A tyrosine on an accessible β-strand lay at the heart of this site, where both a helix and a strand of the binder met the target. The target was a bacterial GIY-YIG domain-containing protein, and its partner was a 70-residue minibinder.

Target sequence: MQYVYLIKSQISNTKYIGCTSDLRKRMEEHSIGKVESTKNYRPAKLIGYEAFLLKSDAQRREKFLKTTEGRRLLKQQYRDILNK

Starting binder: QNLDAPVHTAEEVVEAAIAAVEHFLRTGKLDAIDRFKARVEEWSRRFGITIGMEPFPEEGLVRFRVNLDQ

Predicted structure:
Amino acid sequence: MQYVYLIKSQISNTKYIGCTSDLRKRMEEHSIGKVESTKNYRPAKLIGYEAFLLKSDAQRREKFLKTTEGRRLLKQQYRDILNK
Amino acid sequence: QNLDAPVHTAEEVVEAAIAAVEHFLRTGKLDAIDRFKARVEEWSRRFGITIGMEPFPEEGLVRFRVNLDQ
């Protein structure tokens, strides 16, 4: 089982898309600065995820969401929270 | 991972969501999802948060959304 998640920085307009098998552990790692790509944007809050039974589906979704079209879809999917 | 456990914080709502999602994806049964969704309105009012959970059984997928800053 895999989670494709979105977090948003509380000090900037930075969003981060990641994929993990253990969401709780991964959120802790972001929080304590163990994730190089997000350590400078802390604190960041979880705003949603999609949970997939199959890892291959999750990896395909993550790759798509990191494209220009995928980020456009994310803005629609999380419109209200991302516009605060 | 007991969905009947007391929930005292918004973070514990996220924990309950994970448990319900895991149960659904492993078993195909909606009972844990249904129990979670029955508490959504209460938890949303109590913690000032917005919660969404949508299962897609034929796709092996569950979508979860939460606004924790309310």

The binder's second strand paired with the target through backbone hydrogen bonds, from G60, V62, F64 and V66 to target L53, A51, Y49 (that tyrosine) and I47, respectively. Its first helix rested against target M1, L23 and R24. All structures and changes in binding were computed predictions, with nothing measured in a laboratory. Every swap below was made in the binder, and each candidate was built on and compared with the best design so far.

## Candidate 1: positions 65 and 68

With R to F at position 65 and L to Y at position 68, the modelled interaction got much stronger. On the second strand, R65 had touched target Y78, whereas F65 reached both Y78 and I81, a greasy patch that plausibly suited a ring better than a charge. In the following loop, L68 had only grazed target K45 and L46, while Y68 settled against K45. Both swaps were carried forward, their separate contributions unknown.

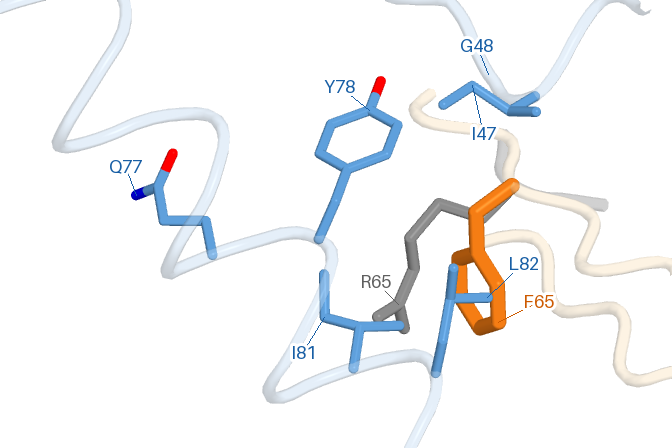
R to F at position 65, with the old side chain gray, the new one orange, and target residues including Y78 and I81 blue. Here and below, any dashes link polar atoms that lie close in one sampled model; the text counts only contacts that most of the models share.

## Candidate 2: positions 61 and 62

L to F at position 61 with V to K at position 62 was predicted to be severely damaging. Binder L61 had lain against target E50 and F52, and V62 had paired with target A51. The variant could not be placed reliably, so crowding or an awkward charge on the pairing strand remained conjecture.

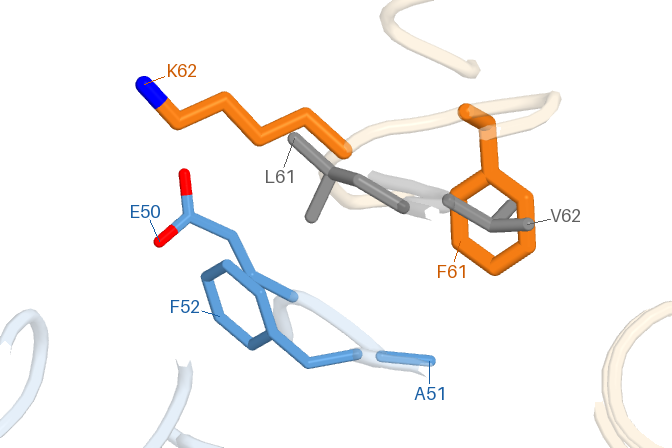
L to F at position 61 and V to K at position 62, laid onto the earlier pose beside target E50, A51 and F52.

## Candidate 3: positions 7 and 50

After V to I at position 7 and T to P at position 50, the modelled interaction got weaker. Loop position 7 had no lasting target contact either way, and P50 leaned on target L82, which T50 had merely brushed. The contacts did not explain the loss, though proline, lacking a backbone NH, may have disturbed the binder's first strand.

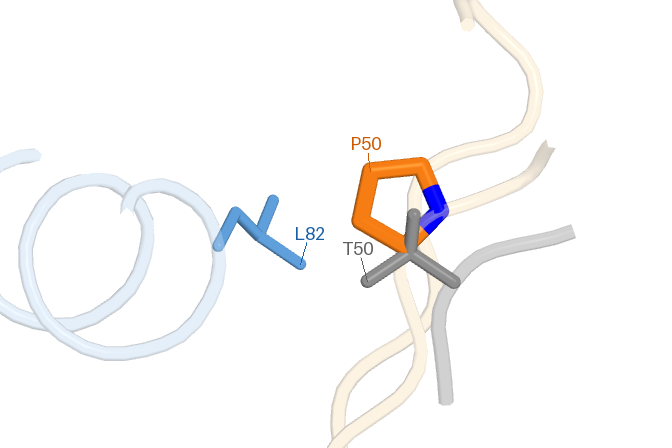
T to P at position 50, beside target L82.

## Candidate 4: positions 21, 61 and 65

V to M at position 21, L to Y at position 61 and F to W at position 65 made the modelled interaction far weaker. Binder V21 had nestled against target Y3 and Y49, L61 against E50 and F52, and F65 against Y78 and I81. No dependable complex emerged, perhaps because all three replacements needed more room.

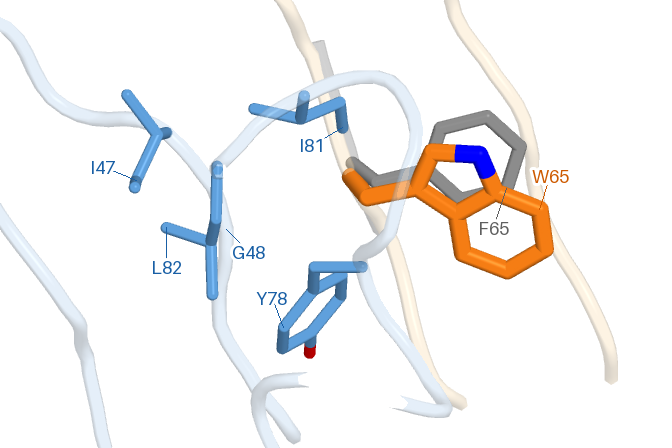
F to W at position 65, near target Y78, I81 and L82.

## Candidate 5: positions 21 and 62

Combining V to E at position 21 with V to I at position 62 was predicted to be very damaging. E21 kept valine's contacts with target Y3 and Y49 and added hydrogen bonds to both, while I62 preserved the backbone bond to target A51. Binder L25, however, lost target L53. Partly burying a carboxylate may have cost more than the new bonds repaid, although the extra bulk of I62 could also have mattered.

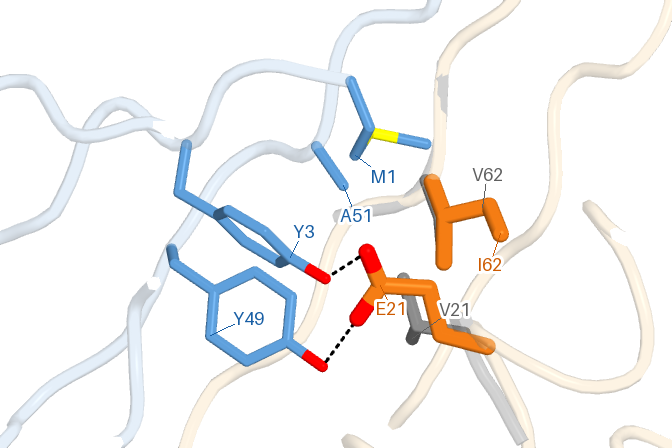
V to E at position 21 and V to I at position 62, with target Y3, Y49 and A51.

## Candidate 6: positions 59 and 64

E to R at position 59 and F to L at position 64 left the modelled interaction much weaker. R59 lost the loop's faint contact with target D57. L64 retained both the backbone bond and the packing with target Y49, and binder R63 and F65 gained contact with target Q77. Those contacts gave no clear cause, but leucine may have matched the tyrosine less well than a ring did.

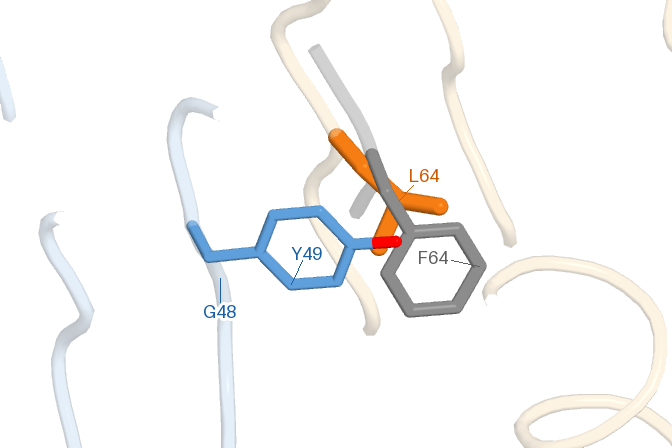
F to L at position 64, beside target G48 and Y49.

## Candidate 7: position 63

R to D at position 63 was predicted to be highly damaging on its own. Binder R63 had formed a salt bridge with target E50, despite lying near the target's positive R61. With aspartate, no trustworthy arrangement was found, probably because attraction to that glutamate had turned into repulsion.

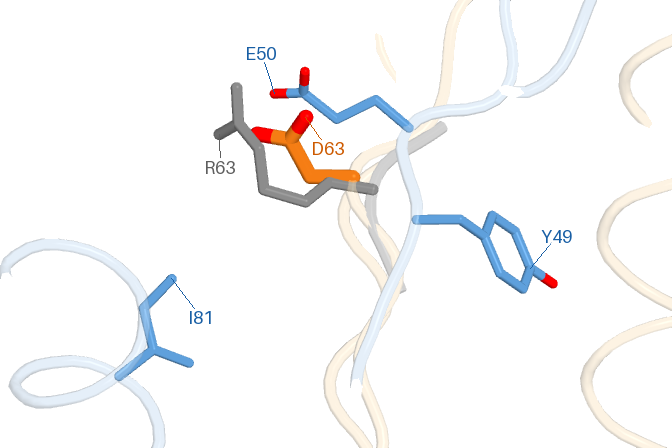
R to D at position 63, laid onto the earlier pose near target Y49, E50 and I81.

## Candidate 8: position 67

N to K at position 67 was predicted to be tolerated, leaving the interaction essentially unchanged. N67 had touched target L82, and the longer lysine also reached Y78. Elsewhere, binder E22 and V66 gained hydrogen bonds to target Y3 and Y78, and F65 met target L74. The extra contacts brought no clear advantage, and the swap was not kept.

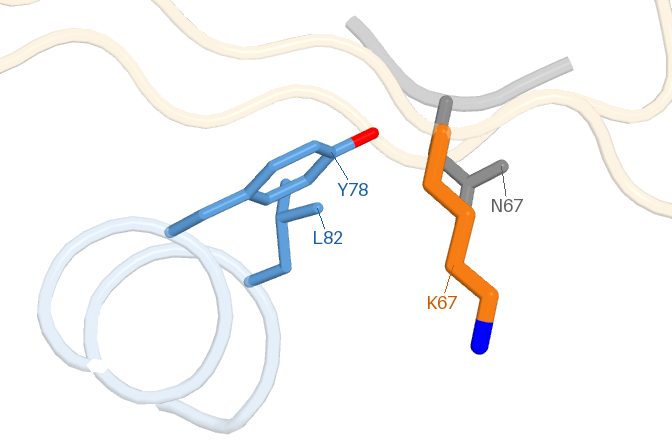
N to K at position 67, with target Y78 and L82.

## Candidate 9: positions 63 and 64

With R to N at position 63 and F to Y at position 64, the modelled interaction got far weaker. The binder's placement became uncertain. Neutral asparagine could not reproduce the salt bridge to target E50, a likely reason given the aspartate result, though adding a hydroxyl beside target Y49 may have contributed.

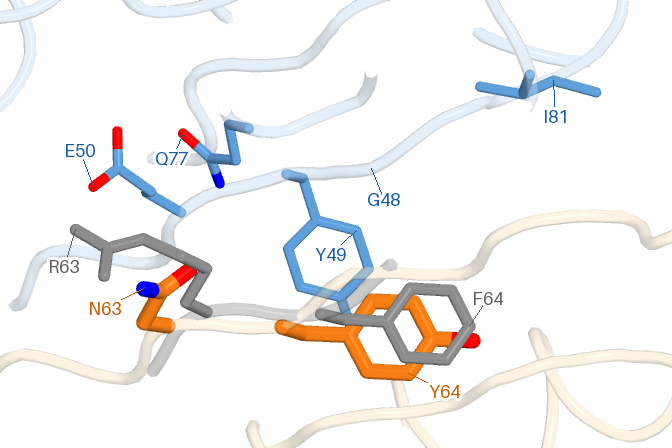
R to N at position 63 and F to Y at position 64, near target Y49 and E50.

## Candidate 10: positions 21, 64 and 66

V to E at position 21, F to S at position 64 and V to S at position 66 were together predicted to be severely damaging. The original side chains had covered target Y3, Y49 and I47, and the variant found no convincing fit. Serines could still offer backbone bonds, which suggested that strand pairing also needed nonpolar packing around it.

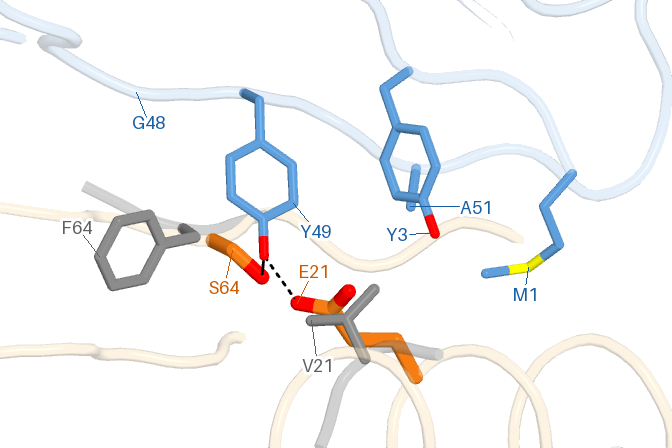
F to S at position 64 and V to E at position 21, near target Y3 and Y49.

## Candidate 11: positions 18 and 64

I to P at position 18 plus F to D at position 64 made the modelled interaction much weaker. Binder I18 had rested on target L23 and R24, and F64 on target Y49. The new contacts could not be established. Proline may have distorted the first helix, and aspartate was probably a poor substitute for an aromatic ring.

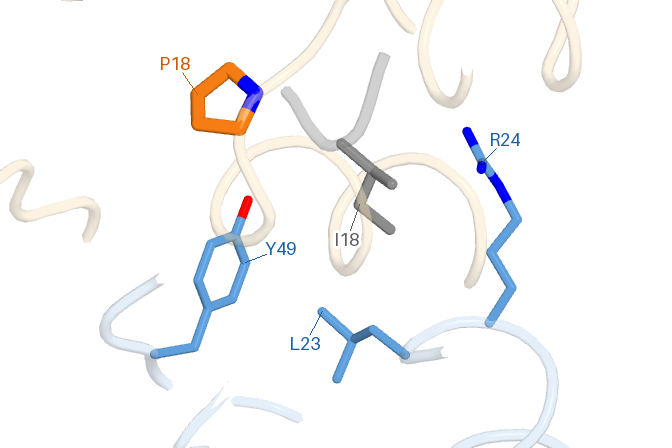
I to P at position 18, laid onto the earlier pose beside target L23, R24 and Y49.

## Candidate 12: positions 64, 65 and 68

F to L at position 64, F to Y at position 65 and Y to W at position 68 were predicted to be strongly damaging. All three positions kept their partners, while Y65 added target L82 and W68 bonded to the backbone of target L46. Binder E22 gained a hydrogen bond to target Y3, but I18 lost target R24. The cause was unclear, although L64 had now appeared in two poor candidates.

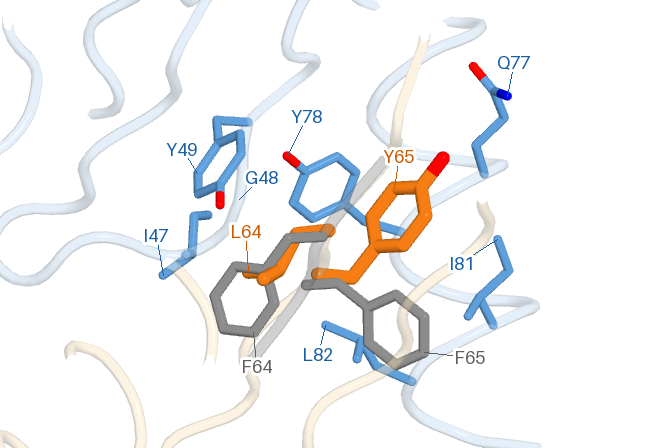
F to Y at position 65 and F to L at position 64, with target Y49, Y78, I81 and L82.

## Candidate 13: position 61

After L to A at position 61, the modelled interaction got stronger. Leucine had contacted target E50 and F52, whereas alanine touched only F52. Trimming nonpolar bulk beside the charged glutamate may have eased the fit, consistent with the poor candidates that carried large rings here. This became the best design so far.

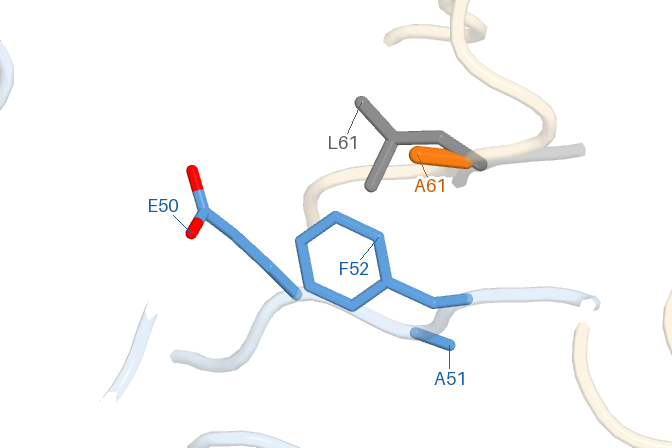
L to A at position 61, beside target E50, A51 and F52.

## Candidate 14: position 65

By itself, F to W at position 65 was predicted to be very damaging. Tryptophan still lay on target Y78 and I81, and binder E15 gained packing with target R24. However, binder F24 and L25 lost target L53 and Y3, respectively, and D69 lost its salt bridge to target K8. The larger ring may have shifted the whole binder.

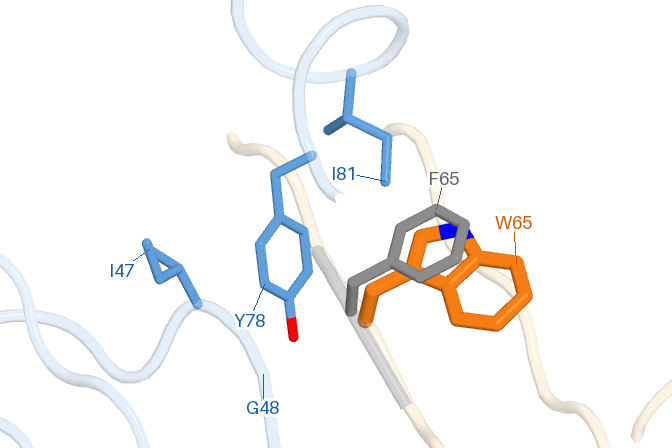
F to W at position 65, with target I47, G48, Y78 and I81.

## Candidate 15: positions 22, 65 and 67

E to W at position 22, F to W at position 65 and N to Y at position 67 gave a far weaker modelled interaction. Binder E22 had formed a salt bridge with target R24, and N67 had skimmed target L82. No reliable geometry remained to inspect, but W65 alone had already been costly, so the other swaps could not be judged.

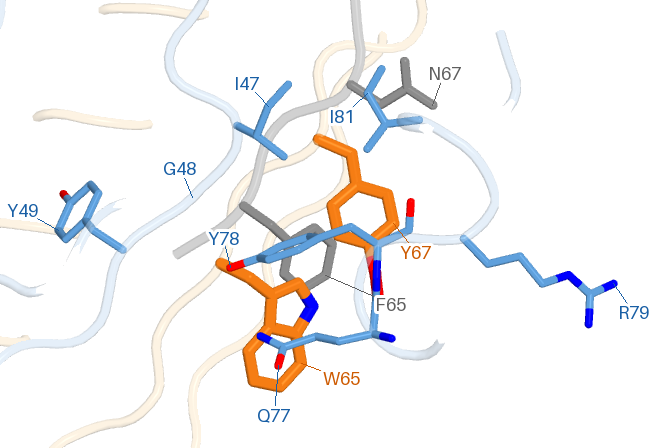
F to W at position 65 and N to Y at position 67, near target Y78, R79 and I81.

## Candidate 16: position 44

S to E at position 44 was predicted to be damaging. On the second helix, serine had made no persistent contact, while glutamate formed a salt bridge with target K84. Binder F65 gained target G48 and L82, and E22 bonded to target Y3. Meanwhile, binder V21 and L25 lost target Y3, and F24 lost target L53. Looser packing along the first helix may have outweighed the gains.

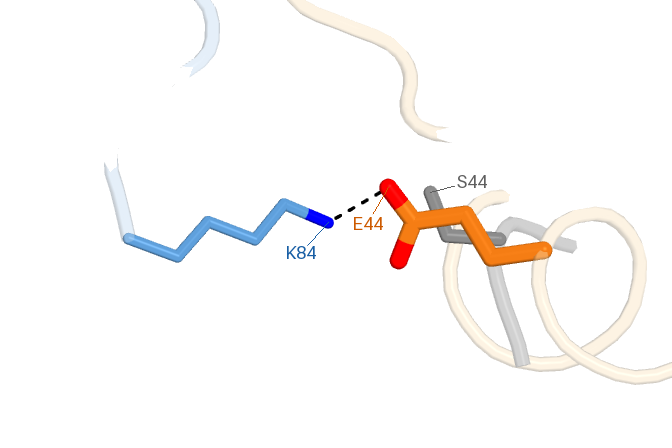
S to E at position 44, beside target K84.

## Candidate 17: positions 1, 59 and 65

With Q to F at position 1, E to F at position 59 and F to W at position 65, the modelled interaction got much weaker. F1, like Q1, found no stable partner, and F59 only grazed target D57. W65 kept target Y78 and I81, but binder V21, F24 and L25 lost contacts even as E15 and E22 gained some. Tryptophan was again the likeliest cause.

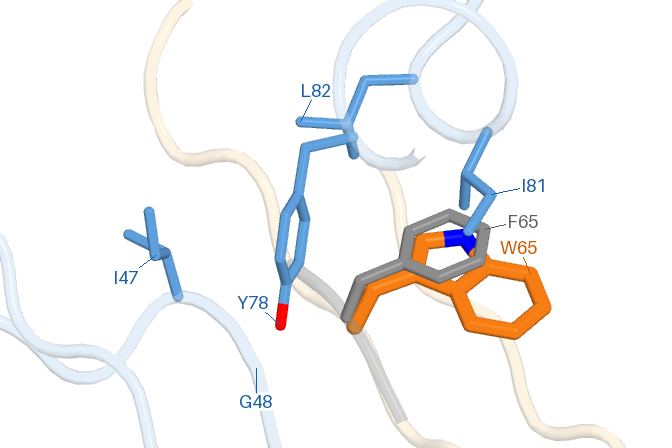
F to W at position 65, among target I47, Y78, I81 and L82.

## Candidate 18: position 69

D to K at position 69 was predicted to be highly damaging. Aspartate had tied the binder's tail to target K8 through a salt bridge, whereas lysine held no lasting contact, presumably because like charges repel. The first helix also lost packing against target Y3 and L53.

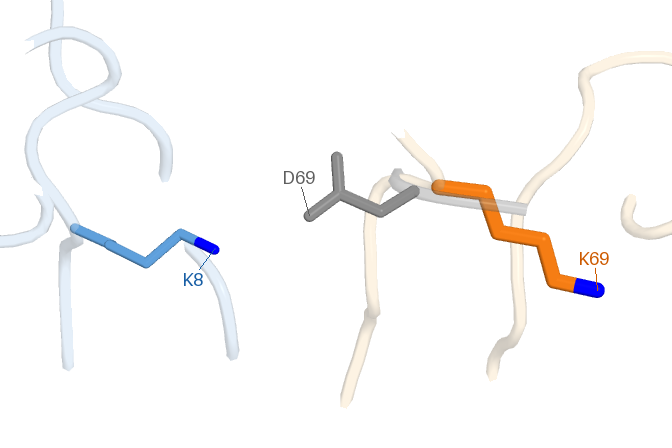
D to K at position 69, near target K8.

## Candidate 19: positions 21, 44 and 50

V to T at position 21, S to E at position 44 and T to S at position 50 were predicted to be advantageous, and all were kept. T21 gave up valine's contact with target Y3 but stayed against Y49 and hydrogen-bonded to it, without the charge of glutamate. E44 bridged to target K84, S50 gained target L82, and the backbone of binder I51 also bonded to K84. Binder F65 added target G48 and L82, while F24 and L25 lost some packing. Since E44 had been unfavorable alone, its effect apparently depended on its companions or was outweighed by them.

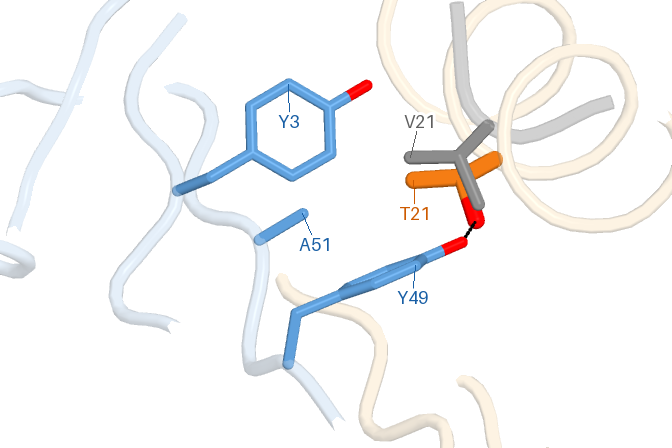
V to T at position 21, with target Y3, Y49 and A51.

## The final design and what the target wanted

Candidate 19 was the best overall, with a far stronger modelled interaction than the start. It carried T21, E44, S50, A61, F65 and Y68.

Final binder: QNLDAPVHTAEEVVEAAIAATEHFLRTGKLDAIDRFKARVEEWERRFGISIGMEPFPEEGAVRFFVNYDQ

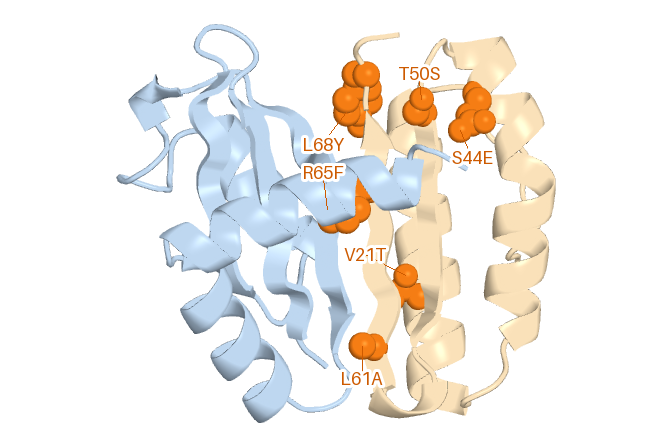
The final complex, with the target pale blue, the binder pale orange and side chains differing from the start as orange spheres.

The predictions favored a binder strand paired along target I47 to L53, with closely fitted side chains: small alanine at 61, positive arginine at 63 facing target E50, and phenylalanine at 65 against target Y78 and I81. Phenylalanine at 64 also seemed preferred beside target Y49, though it was never changed alone. In the tail, the best designs had Y68 against target K45 and an acid at 69 for target K8. On the first helix, they kept nonpolar I18 and a compact, uncharged valine or threonine at 21.

The predictions most clearly disfavored charge reversal at 63 or 69 and tryptophan at 65. Combined swaps also argued, less directly, against proline at 18 or 50, glutamate at 21 and large rings at 61. New contacts alone were a poor guide, since several candidates gained them and still had weaker modelled interactions.